Substitutions in a nanobody against a DUF2508 family protein

The target is a DUF2508 family protein from Ligilactobacillus saerimneri.

Target sequence: MTKAGEGTKKEPTAIGSNIKHLQEKYSTKIEDWELIAKAHKLAIDTFDEPRDEFEMKNNAVIVSRYKLALDKIVYYKRLLAEVTDE

Starting nanobody, numbered sequentially along the chain: QVQLQESGGGLVQAGGSLRLSCAASGSTSSILTMDWDRQAPGKQRELVATISLGGRTLYADSVKGRFTISRDNAKNTVYLQMNSLKPEDTAVYYCNALRRLSSGRVLYYWGQGTQVTVSS

The predicted pose of the binder on its target:
């Protein structure tokens, strides 16, 4: 019995059910990072004039964590798009 | 006004396990998320794990499958179970809490850290 090949693909991506699992994984990652981003954006929207070095560091950490979350959202959205397109 | 106290750090051989604890006290009812960060010598501080009020967790890729964050809401305590430890996990581990004040302001609070050293 001869198995049918997938044609001339170089490195095939995940097939049907694996594609759905990857889509769910990436969508869950996006949702998780969006929750983190939302919490830190709320904090940024409440920024006050820092009174000391601790508050300056606090603001810097919040901004850094927000940027990290945004970068992760972009990254997983790209992965989701790649799996969905191919 | 939230105080965070880390404990459970120490020296452990590679492949071993440690459990870190972070007890939160003071005005704890408005904590939005609790996190563990770490900072190794000469490296930038990085997020290790976070847990939300609803119990949703998130992990850095470098620790996923090895570390588990959990929370005991009755004790206002967050745990980090660290398994299969590697020398690259050596760092000071910081507990953080993101809290909403009654004024609407949202701030991070963090402890002084606990040292984790993993020997080969």
């Amino acid at each position: 019995m001869t198995k049918a090949g997938e044609g001339t693909k170089k490195e095939p991506t995940a097939i049907g059910s694996n594609i759905k699992h990857l889509q769910e994984k990436y969508s869950t990652k996006i949702e998780d990072w969006e929750l983190i981003a939302k919490a830190h954006k709320l904090a940024i929207d409440t920024f006050d004039e820092p009174r000391d070095e601790f508050e300056m560091k606090n603001n810097a950490v919040i901004v850094s964590r927000y940027k990290l979350a945004l970068d992760k959202i972009v990254y997983y959205k790209r992965l989701l798009a790649e799996v969905t397109d191919e | 006004q939230v105080q965070l106290q880390e404990s459970g750090g120490g020296l452990v051989q590679a492949g071993g396990s440690l459990r870190l604890s972070c007890a939160a006290s003071g005005s704890t009812s408005s904590i939005l998320t609790m996190d563990w960060d770490r900072q190794a010598p000469g490296k930038q501080r990085e997020l290790v794990a976070t847990i939300s009020l609803g119990g949703r967790t998130l992990y850095a890729d470098s620790v996923k499958g090895r570390f588990t964050i959990s929370r005991d809401n009755a004790k206002n305590t967050v745990y980090l179970q660290m398994n299969s430890l590697k020398p690259e996990d050596t760092a000071v581990y910081y507990c953080n809490a993101l809290r909403r004040l009654s004024s609407g302001r949202v701030l991070y609070y963090w402890g002084q850290g606990t040292q984790v050293t993993v020997s080969s």

All structures and binding changes here are computed predictions, not measurements.

Q: Is the R56K/L98A mutant predicted to bind less well than the starting nanobody?

A: Yes, less well. In the parent sequence, R56 in CDR2 forms salt bridges with target E31 and D32, and L98 in CDR3 rests against target A39. Lysine keeps the charge with less reach and alanine removes nonpolar bulk. The mutant cannot be placed reliably, and neither substitution can be blamed alone.

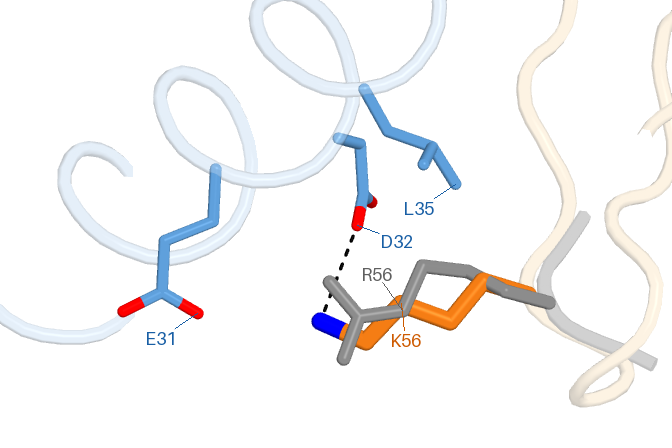
R56K near target E31, D32 and L35, with the old side chain gray, the new one orange and target residues blue. In every panel, a dashed line is a polar contact in that particular model; a bond that most other predictions lack is treated as absent in the text.

Q: Briefly: T28L with V106I, and predicted binding?

A: The pair improves it and enters the parent sequence. Binder position 28, in CDR1, makes no lasting contact either way. In CDR3, I106 keeps valine's contact with target A43 and backbone hydrogen bond to T46, and its extra carbon adds packing against L42 and T46. Binder L98 also gains target H40 and I62. Fuller nonpolar packing is a plausible cause, though the substitutions are not tested separately.

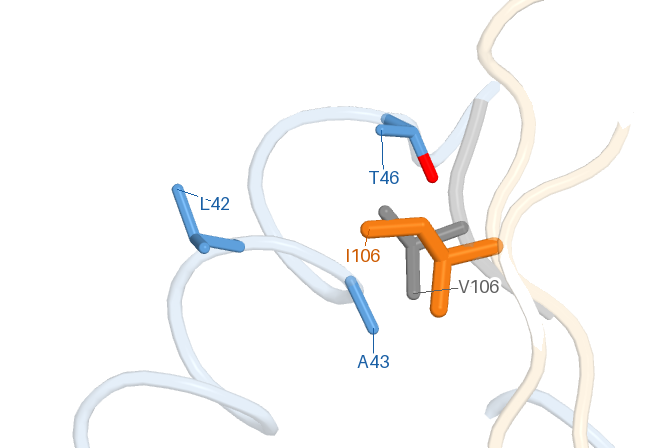
V106I with target L42, A43 and T46.

Q: Could R105P cost the binder some of its predicted grip?

A: Yes, the grip loosens. R105 in CDR3 forms salt bridges with target D48 and E55, hydrogen-bonds to N59 and lies against T46. Proline keeps none of this, and neighboring binder I106 loses its hold on target T46. Both the missing charge and a constrained backbone may contribute.

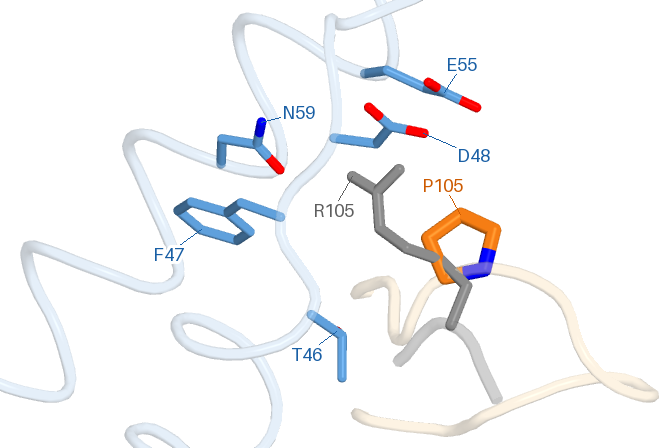
R105P with target T46, F47, D48, E55 and N59.

Q: Statement: Y108H would impair recognition of the target. True?

A: True, in the prediction. Y108 in CDR3 packs against target V61 and I62 and hydrogen-bonds to R65, while its backbone bonds to N58. The mutant has no dependable modelled arrangement. Histidine is smaller and more polar, so it probably cannot both cover the nonpolar patch and reach the arginine.

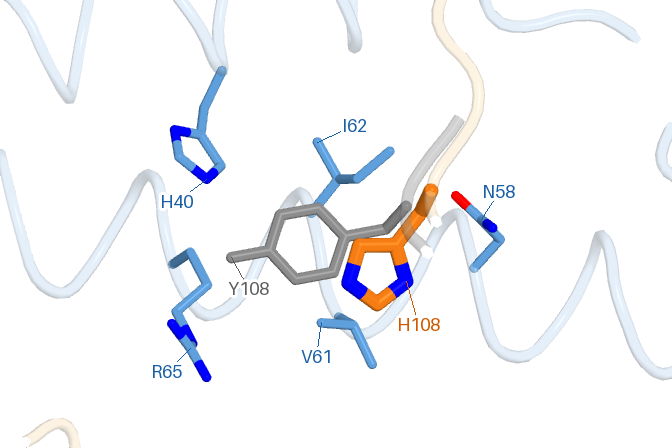
Y108H, laid onto the earlier design's pose, with target H40, N58, V61, I62 and R65.

Q: Any predicted binding benefit from I106M?

A: None, it is a liability. Binder I106 sits against target L42, A43 and T46, whereas the methionine mutant's position is uncertain. Both side chains are nonpolar, which suggests that this spot prefers a compact, branched shape to a long, flexible one.

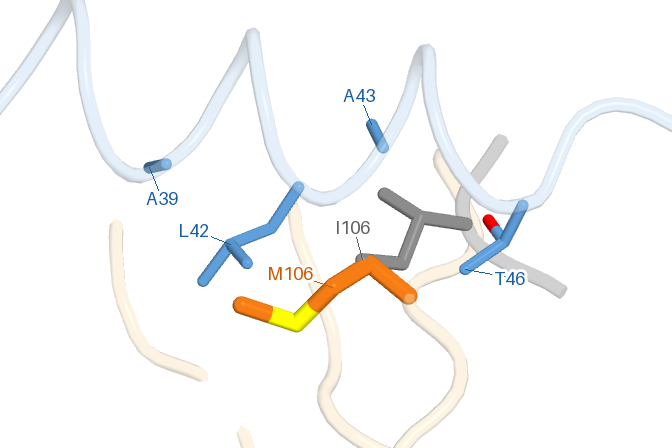
I106M with target A39, L42, A43 and T46.

Q: Is predicted binding preserved, improved or reduced following L98R?

A: Greatly reduced. Binder L98 nestles among target A39, H40 and I62, and with arginine no convincing complex emerges. A long, charged side chain is probably hard to accommodate in this largely nonpolar space.

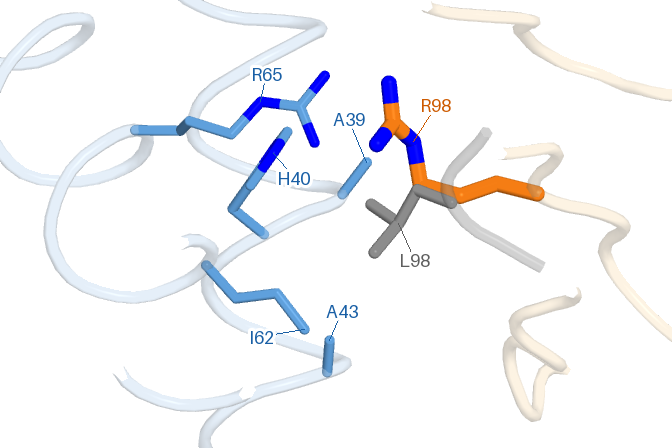
L98R with target A39, H40, A43, I62 and R65.

Q: Is the L58I mutant predicted to bind less well than the parent sequence?

A: No, it binds better in the model, and I58 is kept. This CDR2 residue stays against target D32 but trades W33 for I36, while binder S52 gains contact with target L35. Size and nonpolar character are unchanged, so branching nearer the backbone seems to suit this helix surface.

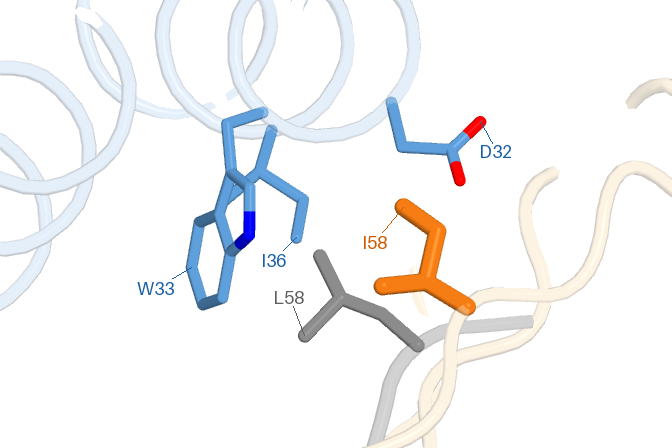
L58I with target D32, W33 and I36.

Q: Briefly: L98H and predicted binding?

A: It impairs it severely. Leucine's packing against target A39, H40 and I62 gives way to a complex that cannot be modelled with assurance. A flat, polar ring is probably a poor replacement for an aliphatic side chain here.

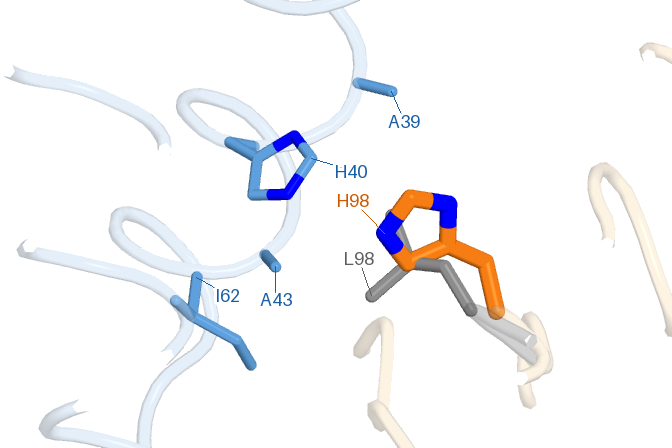
L98H with target A39, H40, A43 and I62.

Q: Could R100I cost the binder some of its predicted grip?

A: Yes, the grip loosens. Neither residue at this CDR3 position touches the target consistently, so direct contacts do not explain the result. The effect may be indirect: binder S52 loses target L35, binder Y59 its backbone hydrogen bond to target K29, and binder Y108 its packing against target R65.

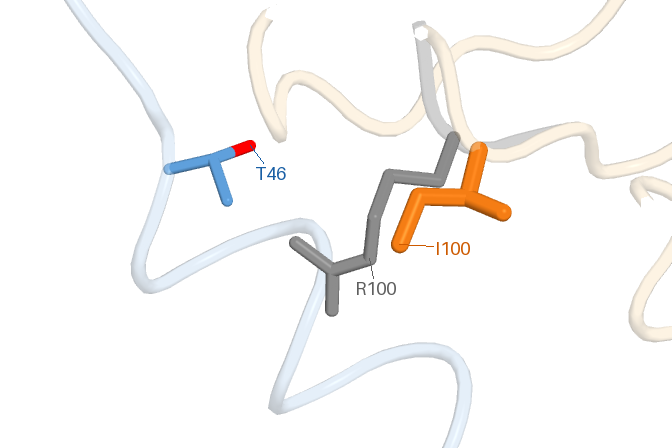
R100I with target T46.

Q: Statement: R105E with L107R would impair recognition of the target. True?

A: True, recognition is predicted to suffer. In the current parent sequence, R105 touches target F47 and hydrogen-bonds to N59, and its CDR3 neighbor L107 packs against target N58. E105 holds no stable contact, R107 only grazes target T46, and the binder shifts. Glutamate may be unwelcome near the target's acidic D48 and E55, but the two effects cannot be separated.

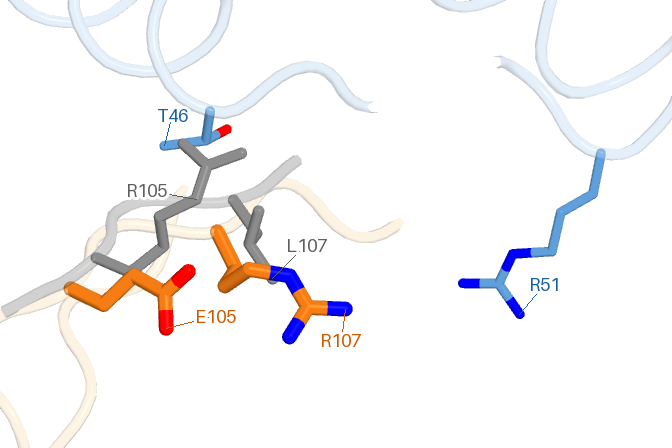
R105E and L107R with target T46 and R51, the old binder laid onto the new pose.

Q: Any predicted binding benefit from I58K with L107I?

A: None, the pair is a major liability. Binder I58 packs against target D32 and I36, and binder L107 against target N58, but the mutant finds no trustworthy placement. Lysine puts a charge beside nonpolar I36 and isoleucine reshapes the CDR3 contact. Either or both could be responsible.

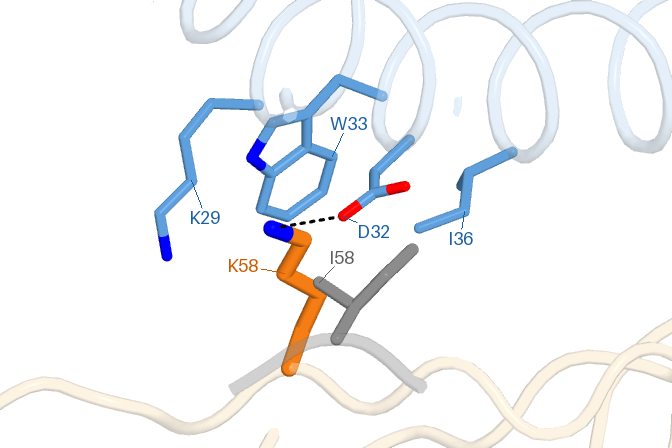
I58K with target K29, D32, W33 and I36.

Q: Is predicted binding preserved, improved or reduced following L98I?

A: Greatly reduced. Isoleucine still touches target A39 and H40 but exchanges I62 for A43, and the binder moves. Its Y59 and R105 lose hydrogen bonds to target K29 and N59, and its L107 leaves target N58. Since even an isomer fares badly, the site seems to need leucine's shape as well as its nonpolar character.

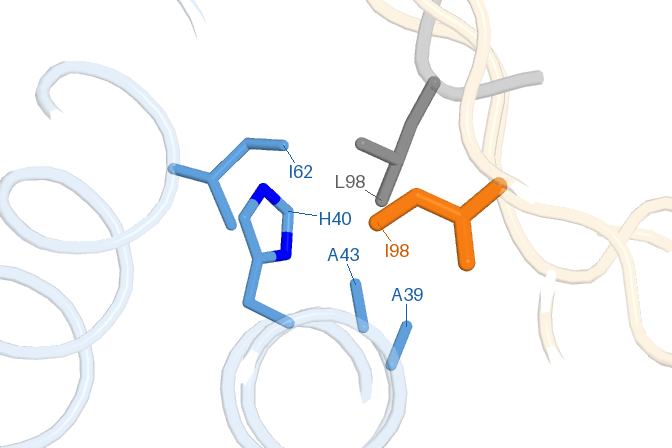
L98I with target A39, H40, A43 and I62.

Q: Is the L107F mutant predicted to bind less well than the parent sequence?

A: No, it is expected to bind better, and F107 carries forward. Leucine packs only against target N58, while phenylalanine also reaches F54 and E55. The broader aromatic surface probably outweighs a lost contact between binder L32 and target A39.

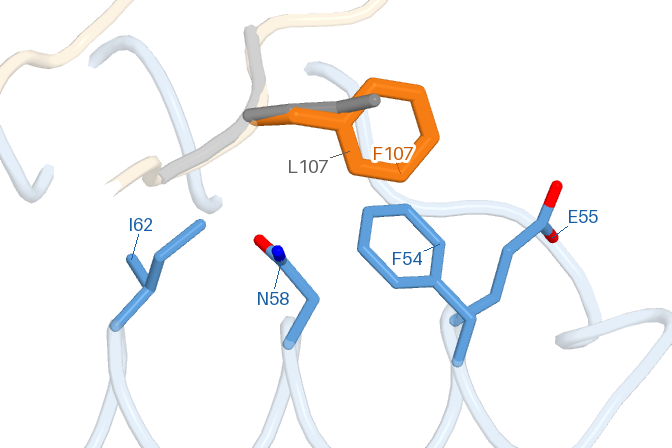
L107F with target F54, E55, N58 and I62.

Q: Briefly: R56L and predicted binding?

A: It impairs it. Leucine packs against target D32 and L35 but cannot replace arginine's salt bridge to D32. Binder D61 also loses its salt bridge to target K25, and binder K64 comes near the like-charged target K29. Packing alone appears insufficient at this acidic spot.

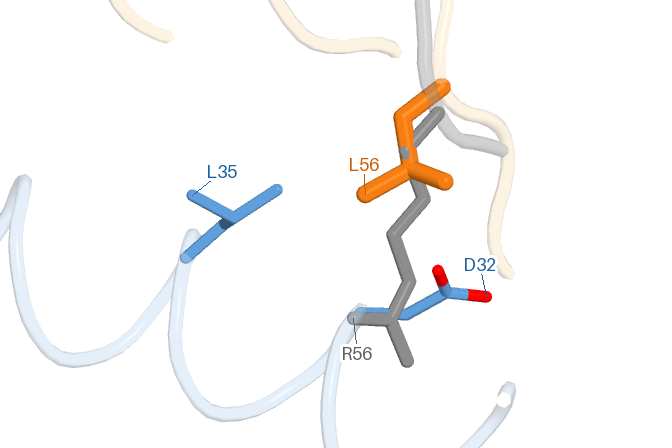
R56L with target D32 and L35, the old binder laid onto the new pose.

Q: Could Y108W cost the binder some of its predicted grip?

A: Yes, the grip loosens sharply. Tryptophan keeps the backbone bond to target N58 and the packing against I62 and R65, but loses V61 and the hydrogen bond to R65. Binder R105 also lets go of target T46, F47 and N59. With histidine also unfavorable, tyrosine's size and hydroxyl both seem to matter.

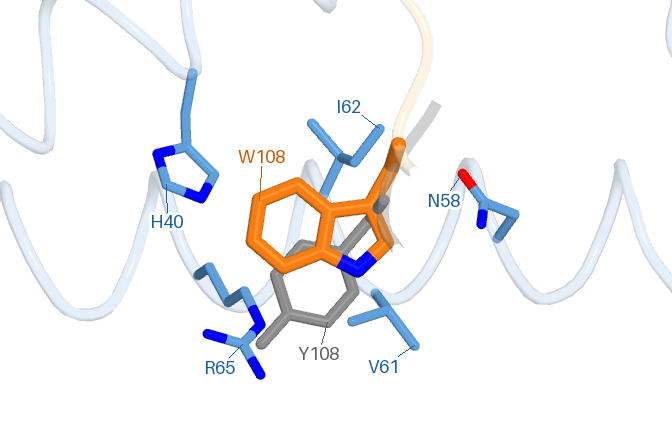
Y108W with target H40, N58, V61, I62 and R65.

Q: Statement: T33L would impair recognition of the target. True?

A: Not true; predicted recognition improves, and L33 is kept. Threonine at this CDR1 position only brushes target L35 and A39, while leucine packs against I36 and A39. A longer, nonpolar side chain probably fills space that threonine leaves open.

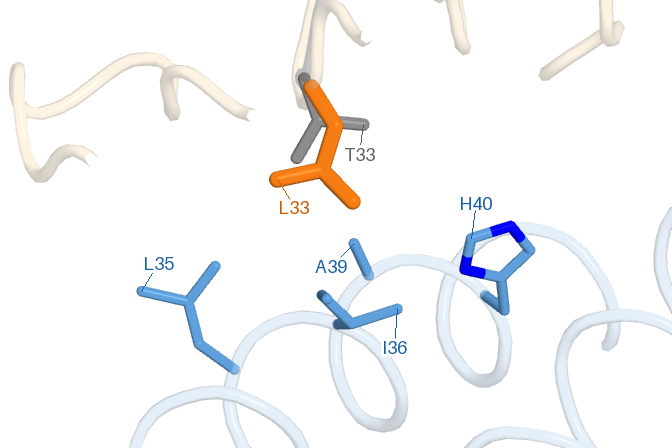
T33L with target L35, I36, A39 and H40.

The best design overall carries T28L, T33L, L58I, V106I and L107F. It is predicted to bind far better than the starting nanobody, with moderate confidence in the modelled interface.

Final sequence: QVQLQESGGGLVQAGGSLRLSCAASGSLSSILLMDWDRQAPGKQRELVATISLGGRTIYADSVKGRFTISRDNAKNTVYLQMNSLKPEDTAVYYCNALRRLSSGRIFYYWGQGTQVTVSS

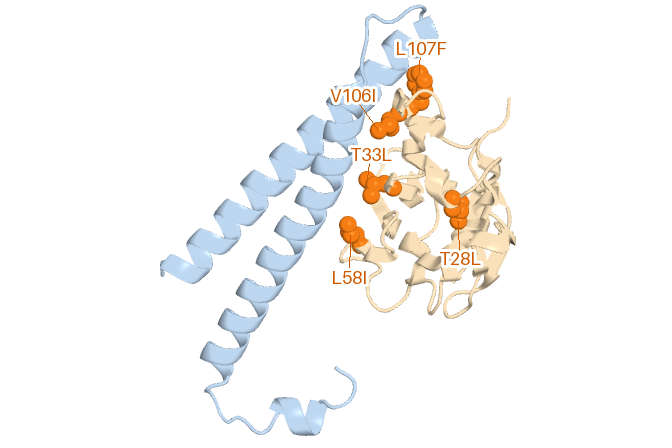
The final complex, with the target pale blue, the binder pale orange and side chains that differ from the start as orange spheres.

Against this target, the predictions favor closely fitted nonpolar side chains along the helices: binder L33 against target I36 and A39, I58 against D32 and I36, L98 among A39, H40 and I62, and I106 against L42, A43 and T46. They favor aromatics alongside, with binder F107 over target F54, E55 and N58, and Y108 covering V61 and I62 while hydrogen-bonding to R65.

Complementary charges surround this packing. Binder R56 pairs with target E31 and D32, and binder R105 with target D48. Binder D35 and D37 pair with target R65, and binder D61 with target K25 and K29, though these aspartates are never varied.

The predictions argue against replacing binder R56 or R105, putting methionine at 106, or assuming that R100 is dispensable because it lacks stable contacts. They weigh most heavily against a charged, polar or differently branched residue at 98 and against tryptophan at 108.